Scientist: How does a small helical binder grip a surface where acidic side chains sit among exposed hydrophobic ones? That is the problem at this site on a 2Fe-2S ferredoxin-type domain-containing protein from Alphaproteobacteria.

The target sequence: MISVYFIRNGKERIKVDVEPGFTLMEAAKKADIPEIPADCGGCCACGTCHVHVKTLDKIEPADYNSLETELLEVEDDYDRMTSRLSCQIQLNDKHNGLEVELRDNELL

The starting binder: GRVEEIARRMVREIGAKNRNMLRTIYKKIRKIAEKMESGEISRDEAQAEMDRFLSRMGLAHFIEDFNRLSFDERRELKERLRRALQ

Predicted structure:
């Protein structure tokens, strides 16, 4: 069991406990976090599961020139160091205590 | 016109199945236009970037249609996709 934290507006801290092997997106779905909608399916086909990592020592940035990076880069709030797609983060024990900031999930 | 037909095909083939994917395509077109207007990339680089993106998204069948568009027509396509997403 590992604990991950979704931060909303810099203040709300939502703890989710999951088994290793879940993706971060699946952890968000378990907690009914609306900022990460379920309808994308986690196939890396859109950027709706975009989060900003706060605990930078726990996870690497997205790979340079990857599809993940291309999908992230289209967003006005893209940050090379912090932006990740939550569907691309498969959780293991070293992610225990991972904190990510949720985005305002606006259309356009 | 041909821009309207391409936009209609994209909305029908992509948007009906995955509206978030259509939104991502719109944002990619917008980002490439911004990079070209700022001088960050050339026209050839913009075309190559869009071709690669469409290919990676499983949309290679749109590559030729997109590449035949003038930049004014690409701007019109962008705006039509924006309206379809509202």
């Amino acid at each position: 069991m590992i604990s991950v934290y979704f931060i909303r507006n810099g203040k709300e801290r939502i703890k989710v406990d999951v088994e290793p092997g879940f993706t971060l997106m699946e952890a968000a779905k378990k907690a009914d976090i609306p900022e990460i909608p379920a309808d994308c399916g986690g196939c890396c086909a859109c950027g709706t599961c975009h989060v900003h990592v706060k605990t930078l020592d726990k996870i690497e940035p997205a790979d340079y020139n990857s599809l993940e990076t291309e999908l992230l880069e289209v967003e006005d709030d893209y940050d090379r160091m912090t932006s990740r797609l939550s569907c691309q983060i498969q959780l293991n024990d070293k992610h225990n205590g991972l904190e990510v900031e949720l985005r305002d999930n606006e259309l356009l | 016109g041909r821009v309207e037909e391409i936009a209609r095909r994209m909305v029908r083939e992509i948007g009906a199945k995955n509206r978030n994917m259509l939104r991502t395509i719109y944002k990619k077109i917008r980002k490439i236009a911004e990079k070209m207007e700022s001088g960050e990339i050339s026209r050839d680089e913009a075309q190559a970037e869009m071709d690669r993106f469409l290919s990676r998204m499983g949309l290679a069948h749109f590559i030729e249609d997109f590449n035949r568009l003038s930049f004014d027509e690409r701007r019109e396509l962008k705006e039509r996709l924006r309206r379809a997403l509202q």

Colleague: Every structure and binding outcome here is a prediction from modeled complexes, not a measurement. At the start, binder helix 2 runs past target V74, E75 and L108, while helix 3 meets target E70 and L71.

Scientist: What does the first round, K27L in helix 2, do?

Colleague: It gives a better predicted binder and becomes the running best. The lysine lies against target V74, E75 and L108, forming a salt bridge with E75. Leucine keeps only V74, but binder R23 picks up the E75 bridge. Plausibly the valine gains a hydrophobic partner while the acid stays paired.

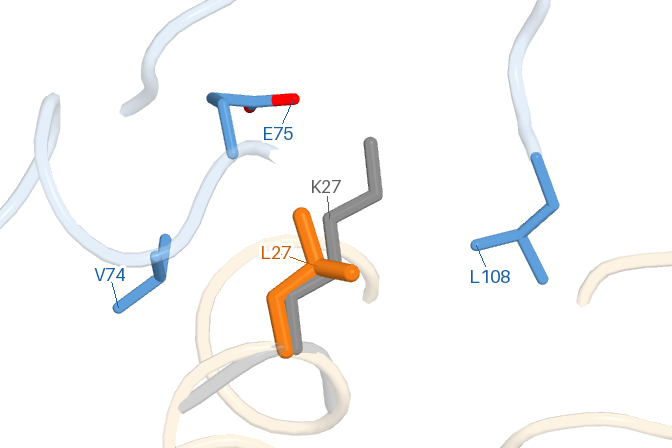
K27L beside target V74, E75 and L108, with the old side chain gray, the new one orange and target residues blue. Here and below, any dashes link polar atoms that lie close in one sampled model; the description keeps to bonds found in a majority of the models.

Scientist: And L27P, at the same position?

Colleague: That is a far poorer predicted binder. Leucine touches target V74, whereas the proline variant cannot be placed reliably. Proline lacks a backbone amide hydrogen and probably distorts helix 2.

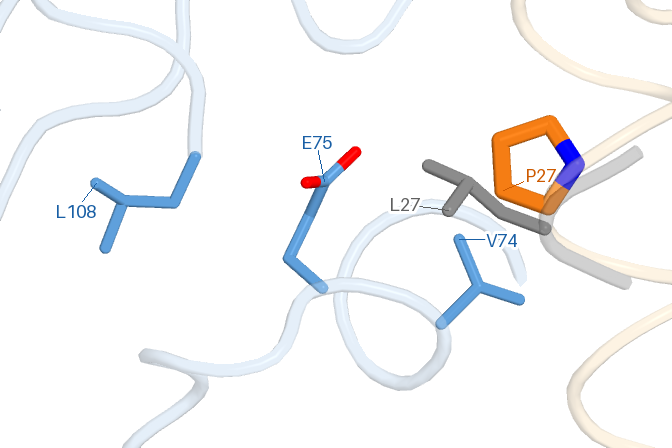
L27P with target V74, E75 and L108.

Scientist: What about K31N, a turn further along?

Colleague: Predicted binding is about the same, so it is not kept. Lysine and asparagine both touch target V74, and binder T24 gains a hydrogen bond to the target G47 backbone. The charge at 31 seems dispensable.

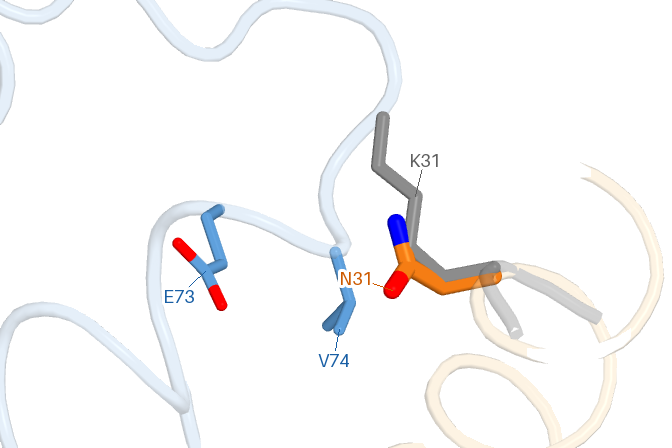
K31N near target E73 and V74.

Scientist: How does K28R, also in helix 2, fare?

Colleague: It makes a poorer predicted binder. Lysine rests against target E70 and V74 and forms a salt bridge with E70. Arginine still touches V74, but bridges to E73 and hydrogen-bonds to the E70 backbone. Pairing with the E70 side chain may matter more than charge alone.

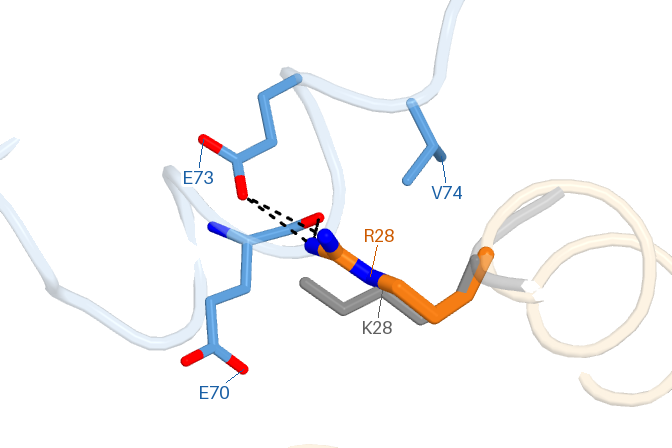
K28R among target E70, E73 and V74.

Scientist: What happens with L27S plus R56Q in helix 3?

Colleague: The pair is a far poorer predicted binder, with no dependable model of the complex. Binder L27 had covered target V74, and binder R56 had touched target L67 and paired with E70. Serine gives up hydrophobic bulk and glutamine gives up charge, so either could be responsible.

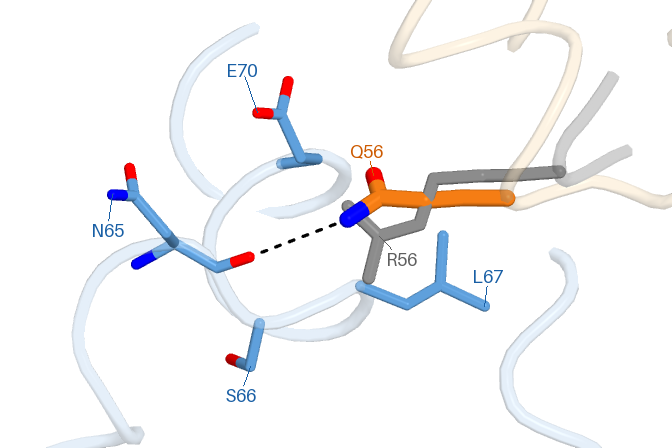
R56Q with target N65, S66, L67 and E70.

Scientist: And L85R, in helix 5?

Colleague: It is a comparable predicted binder and is set aside. Leucine's contact with target L108 becomes a hydrogen bond from arginine to that residue's backbone. Binder Y26 loses L108, and binder M21 replaces M57 against target A45. These exchanges may roughly cancel.

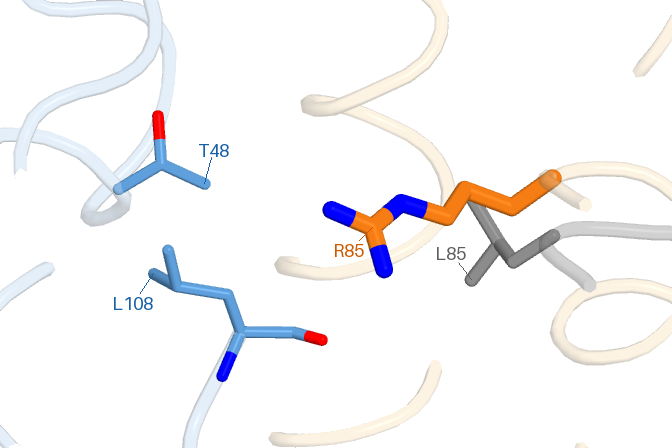
L85R with target T48 and L108, the old binder laid onto the new pose.

Scientist: Back in helix 2, what does R30Y do?

Colleague: The result is a poorer predicted binder. Arginine forms a salt bridge with target D76, while tyrosine finds no lasting partner. Binder K31 takes up D76, apparently without making up the loss.

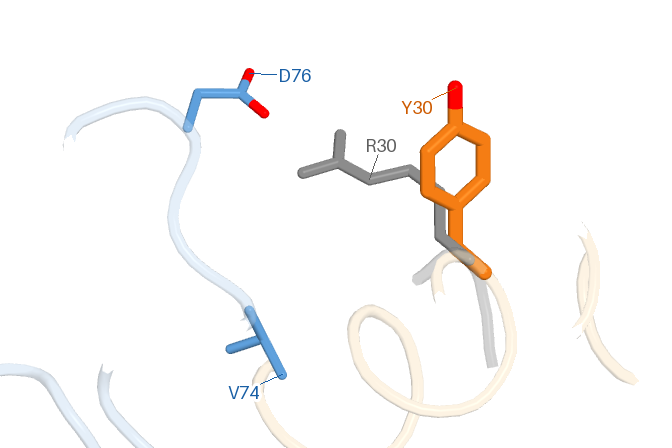
R30Y near target V74 and D76.

Scientist: What about N20K with R23I, both in that helix?

Colleague: Together they make a far poorer predicted binder. Like asparagine, K20 touches target C46 and T48, and it adds P37, C40 and a salt bridge with D39. I23 still touches target L107, but loses arginine's hydrogen bond to that backbone and its E75 bridge. Binder L85 also leaves target L108. Those losses or crowding by lysine could be the cause.

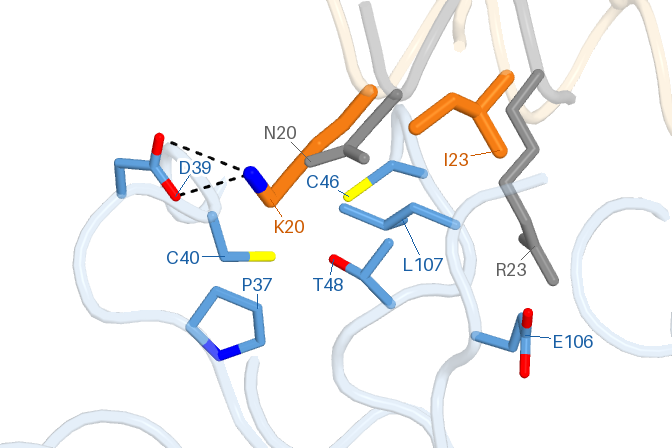
N20K and R23I with target P37, D39, C40, C46, T48, E106 and L107.

Scientist: And L27V with R82Y in helix 5?

Colleague: This is a much poorer predicted binder, and its placement is uncertain. Binder L27 had met target V74, while binder R82 only grazed target L108. Valine is shorter than leucine and less suited to helices, which may matter, but the tyrosine's share is unknown.

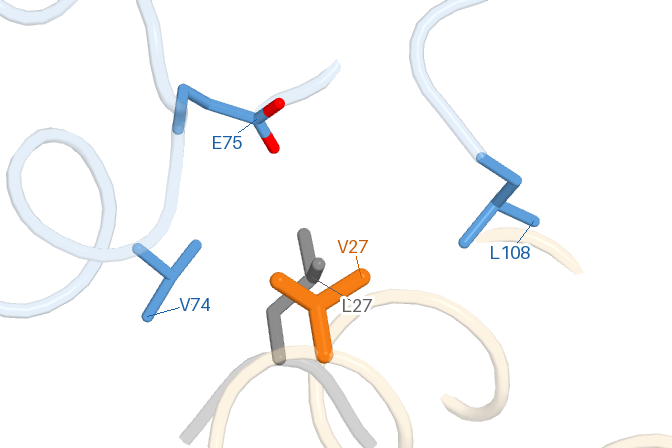
L27V with target V74, E75 and L108.

Scientist: How about K28L with R82M?

Colleague: They yield a far poorer predicted binder. Leucine loses the lysine's salt bridge with target E70 and only brushes V74, while methionine loses a faint contact with target L108. I suspect the missing bridge, though the mutations are not separated.

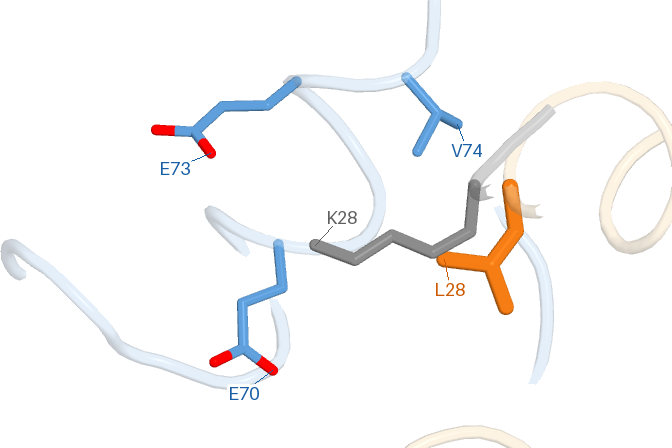
K28L near target E70, E73 and V74.

Scientist: What comes of K28M with K31N?

Colleague: A far poorer predicted binder, with no trustworthy arrangement on the target. Both lysines had touched target V74, and K28 had paired with E70. Since K31N alone changes little, suspicion falls on K28M, which has a similar length to lysine but no charge.

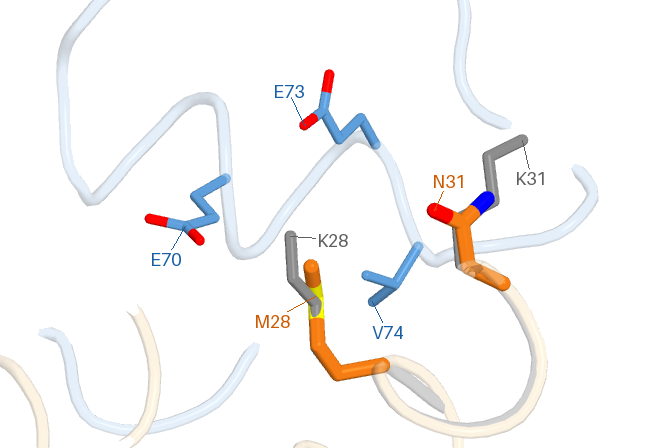
K28M and K31N with target E70, E73 and V74, the variant laid onto the earlier design's pose.

Scientist: And N20G with K31F?

Colleague: That combination is a better predicted binder, and both join the running best. Glycine only skims target C46 and T48, where asparagine made fuller contact. Phenylalanine extends the lysine's V74 contact to target E73. Binder T24 now meets target L71, and binder K28 adds an E73 bridge. The ring may cover the valine better, or glycine may let the helix settle, but neither earns separate credit.

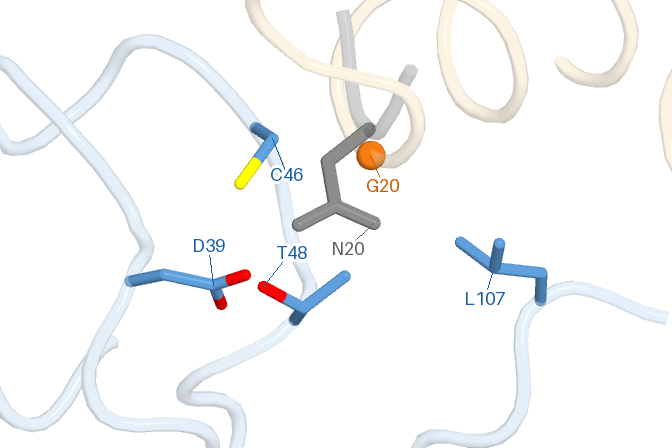
N20G with target D39, C46, T48 and L107.

Scientist: What does K28R do alongside R56A?

Colleague: This variant is a far poorer predicted binder. R28 keeps the bridge to target E73 but loses the one to E70, along with the V74 contact. Alanine drops R56's links to target N65, L67 and E70, and binder F53 also leaves E70. K28R is already unfavorable alone, and stripping E70 of these partners probably compounds it.

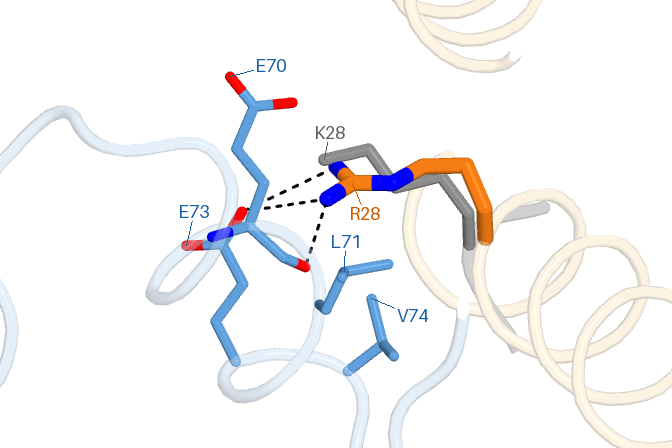
K28R with target E70, L71, E73 and V74.

Scientist: And R30I with E49M in helix 3?

Colleague: It comes out a poorer predicted binder. Isoleucine gives up the salt bridge with target D76. Methionine removes a negative charge near target E70 and E73 but makes no stable contact. As with R30Y, losing the bridge may be the cost, here outweighing any relief from repulsion.

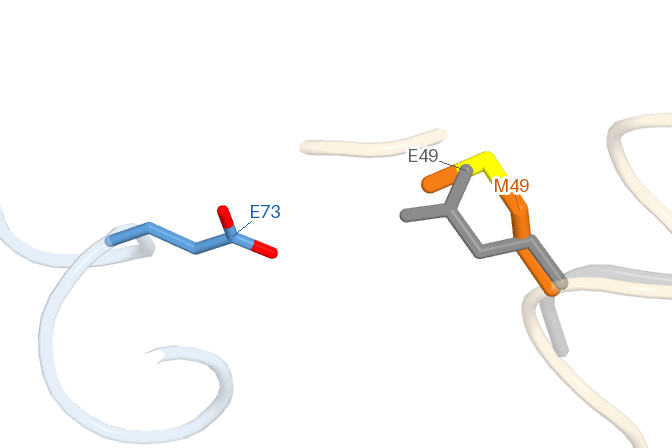
E49M near target E73.

Scientist: What about E34R, in helix 2?

Colleague: It is about as good a predicted binder, and is not adopted. The glutamate has no regular target contact, while arginine bridges to target D76. That acid already has binder R30, so another partner may add little.

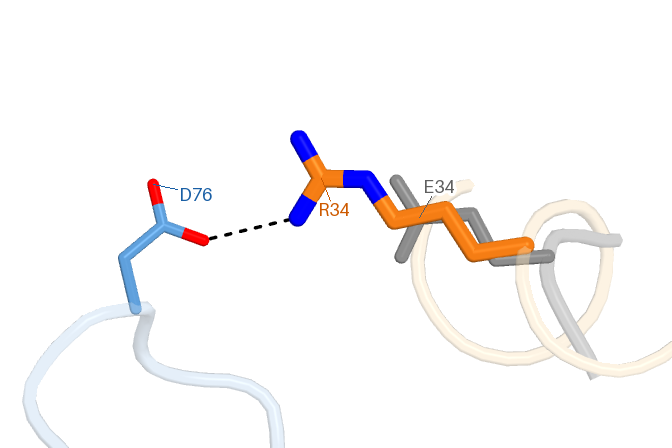
E34R near target D76.

Scientist: And R52H, in helix 3?

Colleague: Predicted binding is essentially unchanged, so arginine stays. Although R52 pairs with target E70 in the starting design, it has no persistent contact in the running best, and histidine only brushes E70. There seems little to lose here.

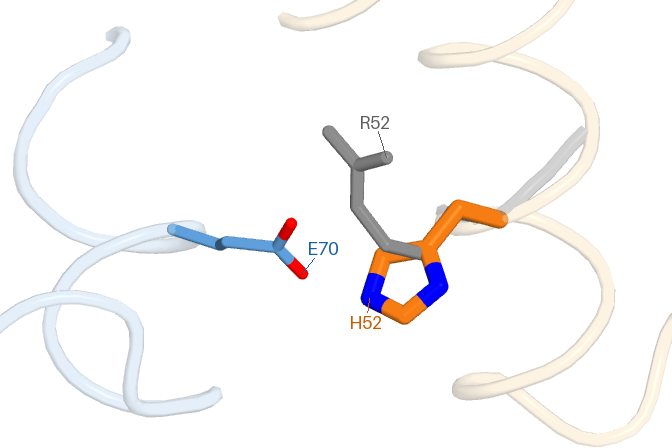
R52H near target E70.

Scientist: How does R74F, in binder helix 5, fare?

Colleague: It is a better predicted binder and becomes the running best. Neither side chain holds a contact with the target. Elsewhere, binder R23 shifts its packing from target L107 to L108, while binder R19 leaves L107 and R82 leaves L108. The contacts don't explain the gain.

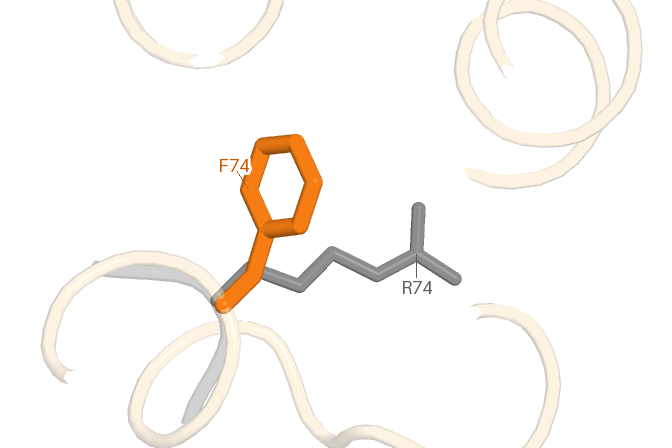
R74F, with no target residue close enough to be drawn.

Scientist: What about G20A with M57N in helix 3?

Colleague: That gives a far poorer predicted binder, with no convincing modeled complex. Glycine had skimmed target D39, C46 and T48, and methionine had nestled against target A45 and L71. Short, polar asparagine probably suits that hydrophobic patch badly, though alanine's added methyl could also interfere.

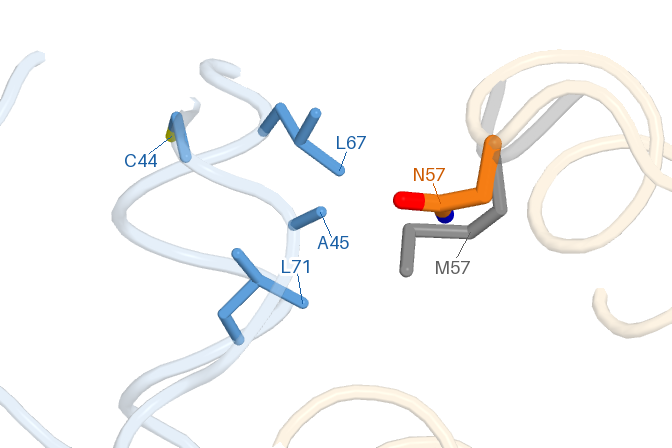
M57N with target C44, A45, L67 and L71, the variant laid onto the earlier design's pose.

Scientist: Which design is best overall?

Colleague: The one carrying N20G, K27L, K31F and R74F. It is a far better predicted binder than the start, and its interface is modeled with confidence.

Its sequence: GRVEEIARRMVREIGAKNRGMLRTIYLKIRFIAEKMESGEISRDEAQAEMDRFLSRMGLAHFIEDFNRLSFDEFRELKERLRRALQ

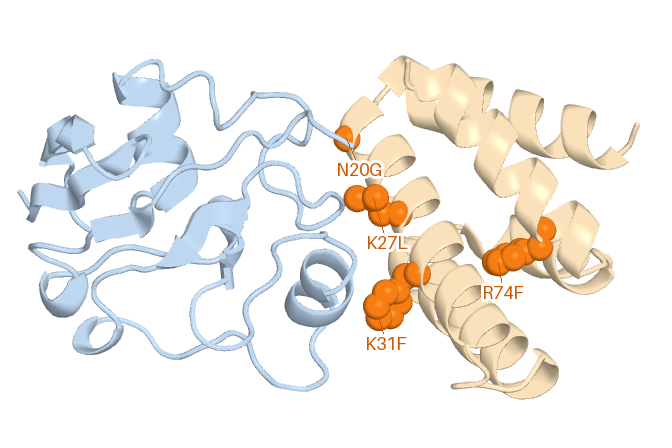
The whole final complex, with the target pale blue, the binder pale orange and side chains that differ from the start as orange spheres.

Scientist: So what does this target want from a binder?

Colleague: The predictions favor hydrophobic cover surrounded by well-placed positive charges. Binder L27 and F31 cover target V74, binder M57 meets target A45 and L71, and binder Y26 and L85 meet target L108. Around them, binder K28 and R56 pair with target E70, binder R23 with target E75, and binder R30 with target D76.

The clearest preferences are leucine at binder position 27, lysine at 28 and arginine at 30. Support for G20, F31, R23, R56 and M57 comes from paired mutations and is less certain, while F74 helps for reasons that remain unclear. Binder positions 34, 52 and 85 tolerate the substitutions tried. The predictions argue against proline in helix 2, against replacing K28 even with arginine, and against trading the salt bridges to target E70 and D76 for uncharged side chains.